Design review: a minibinder against a Planctomycetota Uma2 family endonuclease

The target is a Uma2 family endonuclease from Planctomycetota, or possibly one domain of it.

Target sequence: MSAVVMTKSGLLTAEEFFLRDDFDSQTELVKGEVIQMPPADSYHGTICVNIAVLLKQHAKQHDSGHVFSNDGTIITERGPDSVRGADVGYISYTKIPKGQYPRGPLSIPPDLIVEVRSPTDRWVKIQRKVVEYIDAGVTVVCVVDPTTETARIYRNDRDEEQLKNGDLVRFDDILPGFSVPLKQLFE

Starting binder, 67 residues: MTPKGFLRQFNAYLQRAKDGIVSDEELREFYEFIIAKLDEKLAIKPHSKGLNKAKRKVIENFEKYMS

The two are predicted to dock like this:
């Protein structure tokens, strides 16, 4: 494990964080400080895959944008820097043209981020990430809770939507025509 | 995020505390986070009517619940 390179102030930039040679932990950067992330179980992974597949199938059919998963790193704050890993994200081709996906931590806010709650996640940590993503310019954040089989949808300009069994997951403003039963995310 | 957006996010989380979904300690953590975010914005725009109003409302709603 290589030593982390720090600024003179002891805080990391997003670029320094991304280039770390630290292989033995999952981490995020919060206002220049490295934090440890708890491991996710494989059930969490199956839900992330379900969501990514549904989004990718729709995005391919409509030639509309990119889908990423696997804790893709997004810069959410500068001065001091924060970098978060997103469970699933969608970015329209109007923001990132087809074939031109950038390398390194993403500085362009996705149109959609979906976060899948693990049973060990405290709600306060999730809600702080929601605020951070929206403040960074993400259009829609969806938090999926497998424990209750519910979801919550957050936007800057309106109250949260709460979804439960029997409801459809829709993102009409950013993914026209996307409509799937909430229950399908958990299958 | 707009000043009303920060207030909206706090009020939604406060409702979870009222519903017993999150603890008062977690609510305090989120309150402190929201105040810190508003203070960061106010350091740039100290005379913003919207930011000052949002901060005042967040404080009022939190204190009312905790009293």
């Amino acid at each position: 494990m290589s030593a982390v390179v720090m600024t003179k102030s002891g805080l990391l930039t997003a670029e320094e964080f991304f280039l770390r040679d630290d292989f033995d932990s999952q981490t995020e950067l919060v206002k220049g400080e490295v934090i440890q992330m708890p491991p996710a179980d494989s059930y969490h992974g199956t839900i992330c895959v379900n969501i990514a597949v549904l989004l990718k199938q729709h995005a391919k059919q409509h030639d509309s944008g990119h889908v990423f998963s696997n804790d893709g790193t997004i810069i959410t704050e500068r001065g001091p820097d924060s970098v978060r890993g997103a469970d699933v994200g969608y970015i329209s081709y109007t923001k990132i043209p087809k074939g031109q996906y950038p390398r390194g931590p993403l500085s362009i806010p996705p149109d959609l981020i979906v976060e899948v709650r693990s049973p060990t996640d405290r709600w306060v940590k999730i809600q702080r990430k929601v605020v951070e993503y929206i403040d960074a310019g993400v259009t829609v954040v969806c938090v999926v809770d497998p424990t209750t089989e519910t979801a919550r949808i957050y936007r800057n300009d309106r109250d949260e939507e709460q979804l439960k069994n029997g409801d459809l997951v829709r993102f009409d403003d950013i993914l026209p025509g996307f409509s799937v039963p909430l229950k399908q995310l958990f299958e | 995020m707009t000043p009303k957006g920060f207030l909206r996010q706090f009020n939604a989380y406060l409702q979870r505390a009222k519903d017993g979904i999150v603890s008062d300690e977690e609510l305090r953590e989120f309150y402190e986070f929201i105040i810190a975010k508003l203070d960061e914005k106010l350091a740039i725009k100290p005379h913003s009517k919207g930011l000052n109003k949002a901060k005042r409302k967040v404080i009022e709603n939190f204190e009312k619940y905790m009293s």

The site centres on the target helix spanning Trp123 to Asp135, together with the strand carrying Arg152 and Tyr154 and the loop from Asn156 to Glu160. All structures and binding effects here are computed, not measured in a laboratory. Each trial makes substitutions in the template, the best binder so far, and is compared with it.

1. In p.Glu26Ile + p.Phe33Trp, the original glutamate touches target Val124, and the phenylalanine target Arg128 and Val131. Once both are in the sequence, predicted affinity is much lower. The new residues keep those partners, but binder Phe30 loses target Val131 and binder Arg8 its hydrogen bond to target Asn156. The bulky indole may disturb the fit, though neither substitution is isolated.

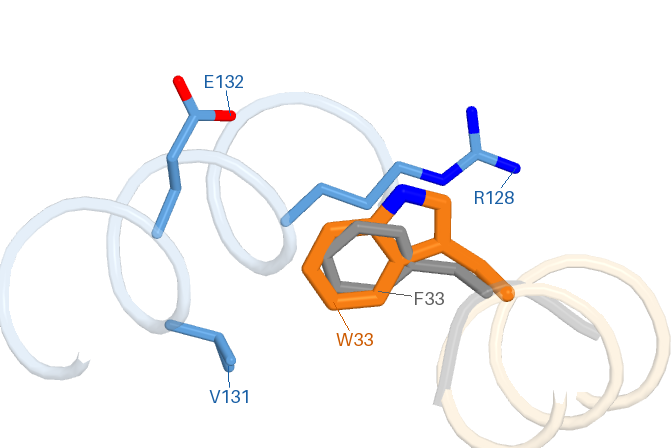
The substitution p.Phe33Trp by target Arg128 and Val131, with the old side chain gray, the new orange and target residues blue. Throughout, dashed lines are the polar contacts of just the one model drawn; the description keeps to bonds found in a majority of the models.

2. For p.Met1Gln + p.Tyr13Trp, Met1 starts against target Val131, Ile134 and Asp135, and Tyr13 against target Trp123, Val124 and Gln127. Under this pair, the modelled interface becomes weaker. Gln1 gives up Val131, and Trp13 hydrogen-bonds to Gln127 instead of the Val124 backbone. Poorer nonpolar coverage or an oversized ring could be responsible.

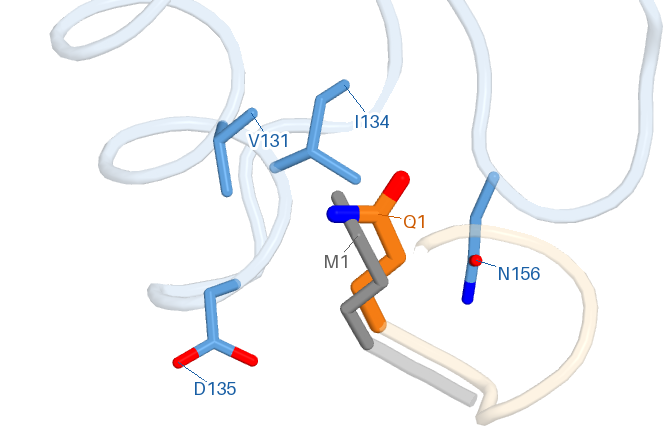
The substitution p.Met1Gln near target Val131, Ile134 and Asp135.

3. Before p.Thr2Glu + p.Gln9Leu, the backbone of Thr2 hydrogen-bonds to target Asn156, while Gln9 bonds to target Gln127 and touches target Val131. With these substitutions, the predicted association seems to improve, and both enter the template. Glu2 keeps the backbone bond and leans on Asn156, Leu9 contacts target Val131 and Tyr154, and binder Ala12 reaches target Glu160. Leucine plausibly suits its hydrophobic neighbours, although the credit cannot be divided.

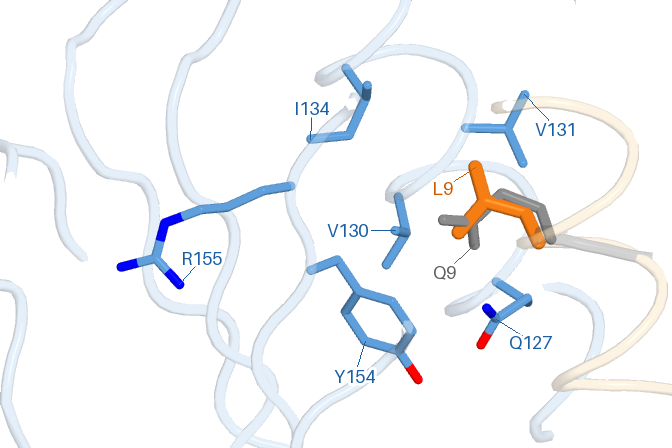
The substitution p.Gln9Leu among target Gln127, Val131 and Tyr154.

4. The pair p.Arg16Tyr + p.Phe30Val replaces an arginine that contacts target Gln127, Arg152, Tyr154 and Glu160, and a ring lying across target Val124, Gln127, Arg128 and Val131. Computed binding suffers severely. Tyr16 hydrogen-bonds to Tyr154 and Glu160, but Val30 falls short of Arg128 and Val131, and binder Phe6, Tyr13 and Glu26 lose contacts. A cavity at position 30 is a likely contributor.

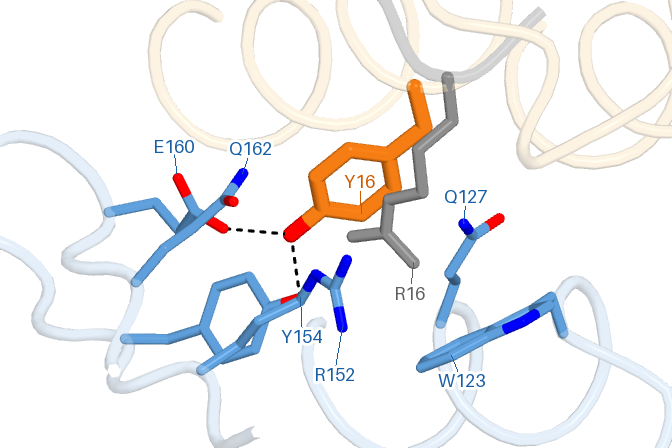
The substitution p.Arg16Tyr near target Arg152, Tyr154 and Glu160.

5. Next, p.Arg16Ser alone removes the arginine's salt bridge with target Glu160, its hydrogen bonds to target Gln127 and Tyr154, and its closeness to the like-charged target Arg152. Once serine is in place, expected affinity is essentially unchanged, and the template keeps arginine. Ser16 hydrogen-bonds to Arg152. Relief from repulsion may offset the lost bonds.

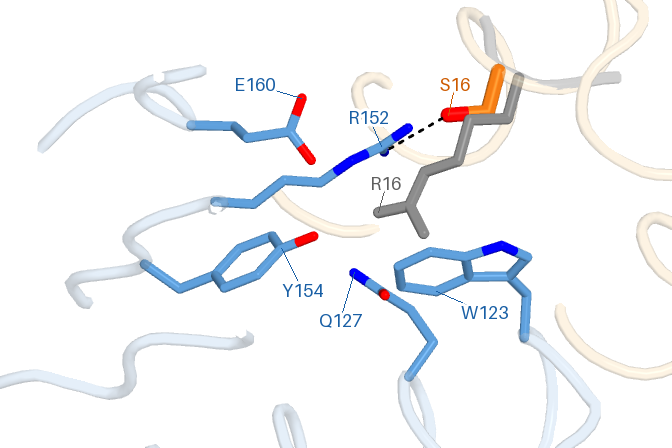
The substitution p.Arg16Ser near target Arg152 and Glu160.

6. In p.Glu2Arg, the outgoing glutamate touches target Asn156 and bonds to it through the backbone. Under this charge reversal, the predicted interface is neither stronger nor weaker. Arg2 keeps both interactions, which suggests that side-chain charge matters little here.

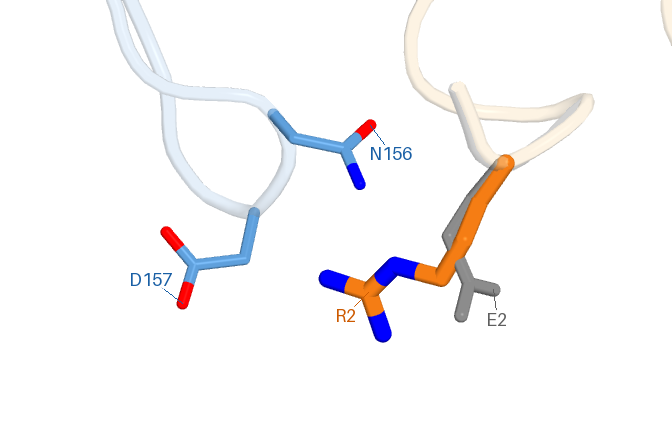
The substitution p.Glu2Arg beside target Asn156 and Asp157.

7. The lysine replaced in p.Lys41His forms a salt bridge with target Asp135. With histidine, the modelled association seems to hold. His41 hydrogen-bonds to the same aspartate, apparently an adequate replacement.

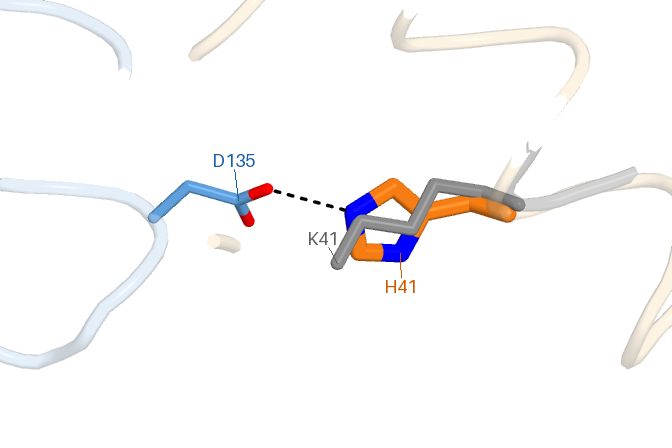
The substitution p.Lys41His facing target Asp135.

8. With p.Arg16Met, the arginine again gives up its polar links to target Gln127, Tyr154 and Glu160 and its place beside target Arg152. Predicted binding improves, and Met16 joins the template. Methionine rests against target Trp123 and Arg152, and binder Ile21 also reaches Trp123. Since serine removes the charge without benefit, the gain probably depends on this added nonpolar packing.

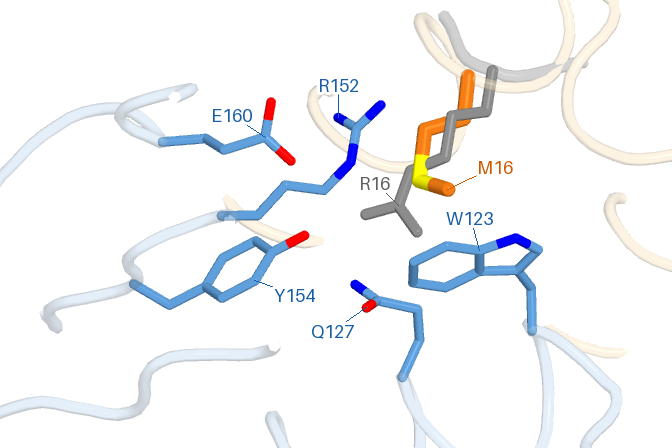
The substitution p.Arg16Met near target Trp123 and Arg152.

9. In p.Ile34Trp, the original isoleucine touches target Val131. Once tryptophan is in the sequence, computed affinity is far lower. Trp34 still meets Val131, as binder Lys37 now does, but binder Met1, Phe6 and Leu9 all lose it. The large ring seems to wedge the surrounding cluster away from the valine.

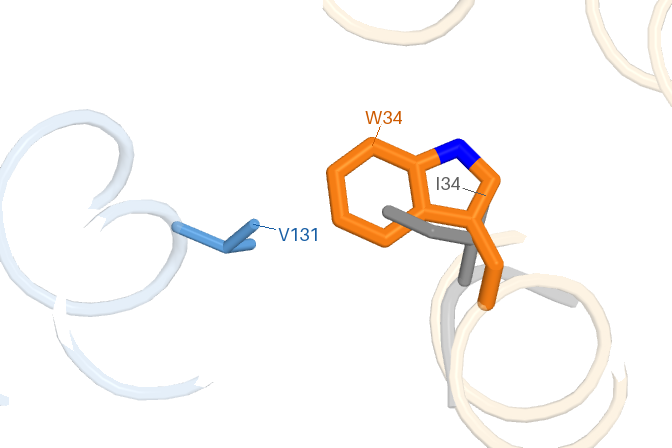
The substitution p.Ile34Trp against target Val131.

10. Before p.Tyr13Asn + p.Glu26Arg, Tyr13 covers target Trp123, Val124 and Gln127, and Glu26 touches Val124. Under these substitutions, the predicted interface becomes much weaker. Asn13 retains only Gln127, while Arg26 sits close to the positive target Arg122. Lost aromatic packing and charge repulsion may both contribute.

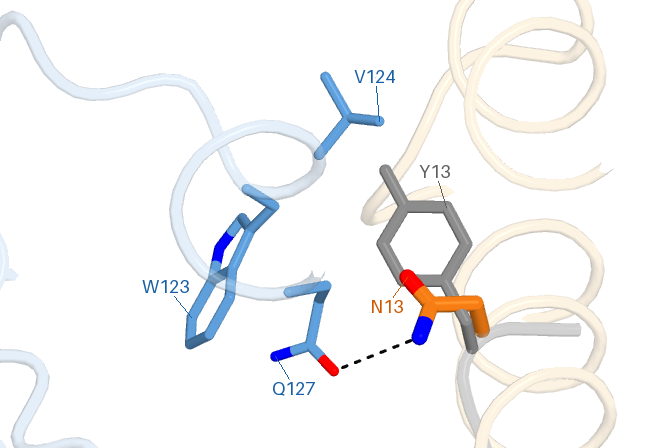
The substitution p.Tyr13Asn near target Trp123, Val124 and Gln127.

11. The single substitution p.Glu26Gln neutralizes a side chain resting on target Val124. With it, the computed association appears to hold, and the template retains glutamate. Gln26 adds hydrogen bonds to the backbone of target Trp123 and Val124, which perhaps only replace bonds to water.

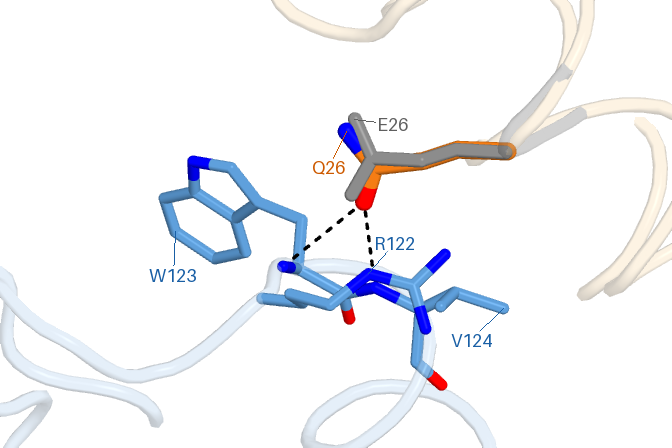
The substitution p.Glu26Gln near target Arg122, Trp123 and Val124.

12. For p.Glu29Asp, the starting glutamate forms salt bridges with target Arg122 and Arg128 and touches target Val124. Modelled binding is practically unaffected. The shorter Asp29 keeps Arg128 and Val124, while binder Glu26 takes over the bridge to Arg122, possibly compensating.

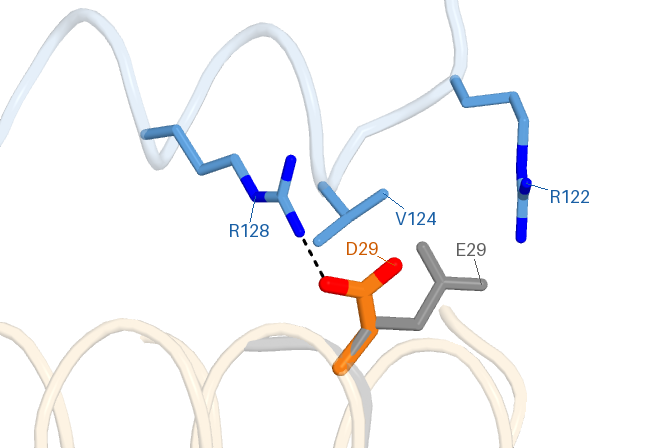
The substitution p.Glu29Asp near target Arg122, Val124 and Arg128.

13. In p.Arg8Leu + p.Phe33Tyr, Arg8 lies along the target loop, bonding to the Asn156 backbone and pairing with Asp159, while Phe33 contacts target Arg128 and Val131. Once both are replaced, expected affinity stays about level. Leu8 touches target Asp157 and Arg158 without polar bonds, and Tyr33 preserves the ring's contacts. The arginine's bonds seem dispensable, unless the two effects cancel.

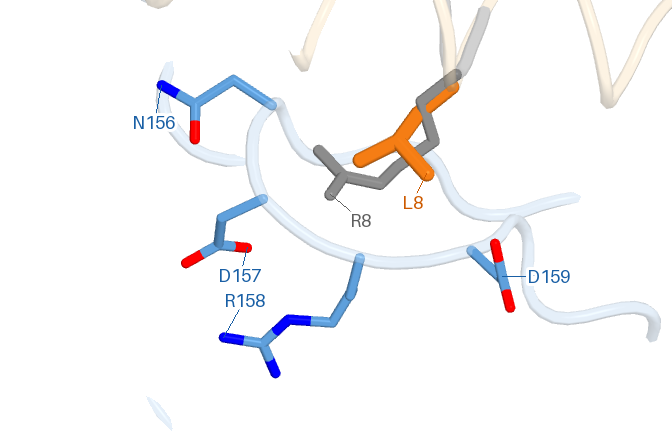
The substitution p.Arg8Leu along the target loop from Asn156 to Asp159.

14. Ahead of p.Gly5Ala + p.Met16Phe, Gly5 only grazes target Asn156, and Met16 lies against target Trp123 and Arg152. Under this pair, the predicted interface is about as strong as before. Ala5 reaches Asn156 and Phe16 keeps methionine's partners, but binder Met1 and Phe6 slip off target Val131. Gains and losses may balance.

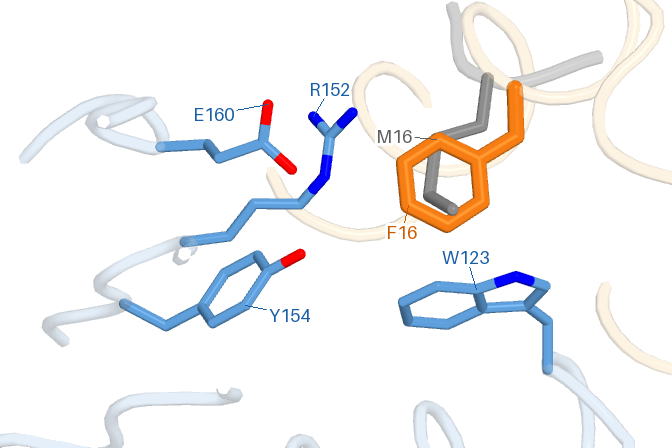
The substitution p.Met16Phe near target Trp123 and Arg152.

15. The pair p.Arg8Lys + p.Glu29Asn alters the arginine linked to target Asn156 and Asp159, and the glutamate bridging target Arg122 and Arg128. With both, the modelled association seems to hold. Lys8 keeps the Asp159 salt bridge but not the Asn156 bond, and Asn29 hydrogen-bonds to Arg128. A charge at position 29 appears optional.

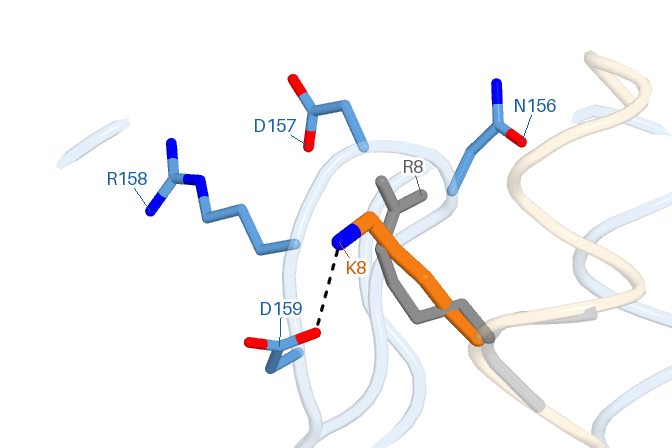
The substitution p.Arg8Lys near target Asn156 and Asp159.

16. In p.Leu9Ile + p.Tyr13Phe, the leucine contacts target Val131, Ile134 and Tyr154, and the tyrosine covers target Trp123, Val124 and Gln127, hydrogen-bonding to the Val124 backbone. Predicted binding is largely unaffected. Ile9 shifts to target Gln127, Val130 and Val131. Phe13 keeps the ring's packing, while binder Glu26 bonds to the Trp123 and Val124 backbone. The ring probably matters more than its hydroxyl.

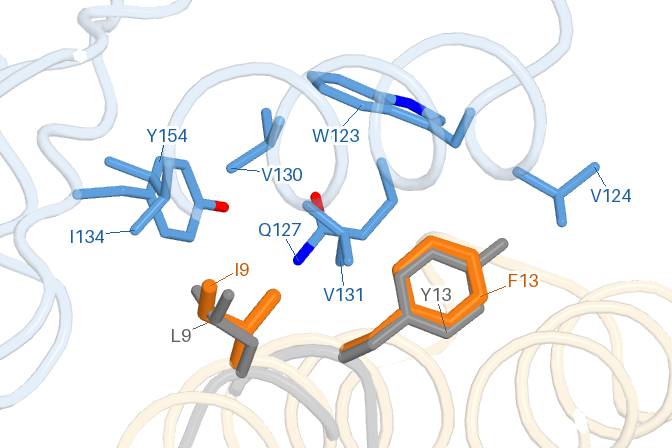
The substitutions p.Leu9Ile + p.Tyr13Phe near target Trp123, Val124, Gln127 and Val131.

17. On its own, p.Arg8Phe removes the arginine's hydrogen bond to target Asn156 and salt bridge with target Asp159. Once phenylalanine is present, computed affinity is roughly unchanged. Phe8 lies along target Asp157, Arg158 and Asp159, suggesting that contact with this loop can stand in for charge pairing.

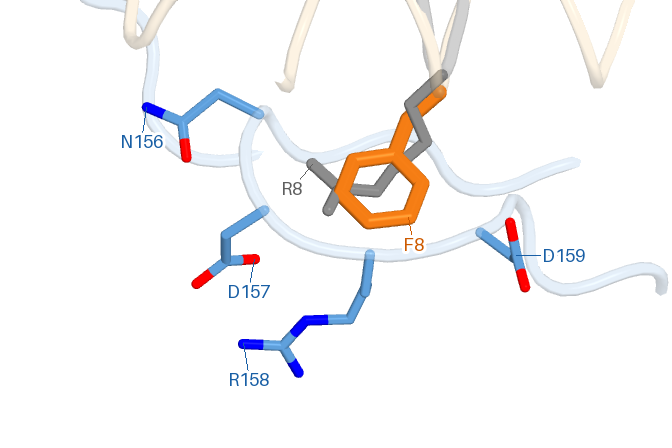
The substitution p.Arg8Phe beside target Asp157, Arg158 and Asp159.

18. In p.Glu26Ala, the side chain touching target Val124 is cut back to a methyl group. Under this truncation, the modelled interface is neither stronger nor weaker. Ala26 merely brushes target Arg122 and Val124, so the glutamate probably contributes little.

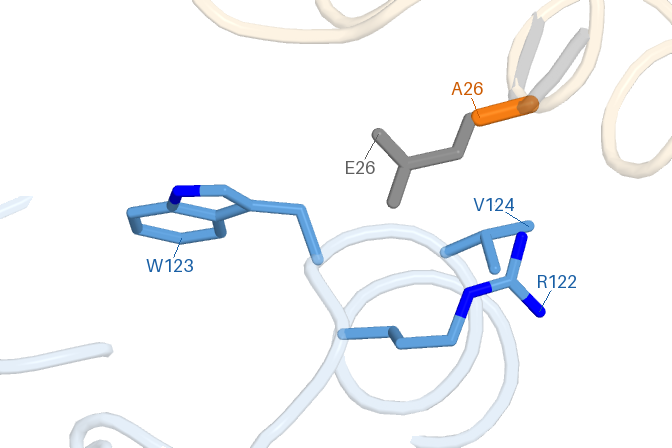
The substitution p.Glu26Ala near target Arg122 and Val124.

The best design overall is the template from trial 8, carrying p.Thr2Glu + p.Gln9Leu + p.Arg16Met. It is predicted to bind far better than the starting binder, with a confidently modelled interface.

Final sequence: MEPKGFLRLFNAYLQMAKDGIVSDEELREFYEFIIAKLDEKLAIKPHSKGLNKAKRKVIENFEKYMS

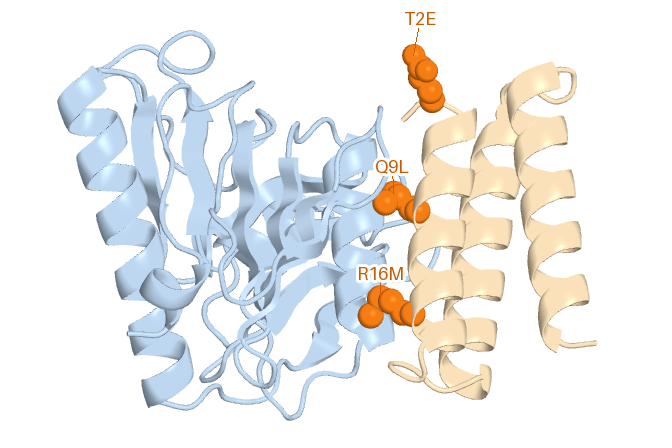
The final complex, with the target pale blue, the binder pale orange and side chains that differ from the start as orange spheres.

The predictions favor a closely fitted hydrophobic face against the target helix. Binder Met1, Phe6, Leu9, Phe30, Phe33 and Ile34 surround target Val131, while binder Tyr13, Met16, Ile21 and Val22 cover target Trp123. The preferred side chains are leucine or isoleucine at 9, tyrosine or phenylalanine at 13 and 33, methionine or possibly phenylalanine at 16, phenylalanine at 30 and isoleucine at 34. Binder positions 2, 8, 26, 29 and 41 tolerate substitution, and new polar bonds there bring no predicted gain.

The clearest thing to avoid is tryptophan at 34. Tryptophan at 13 or 33, glutamine at 1, asparagine at 13, tyrosine at 16, valine at 30, and isoleucine or arginine at 26 are also suspect, although each appears only as half of a pair predicted to weaken binding.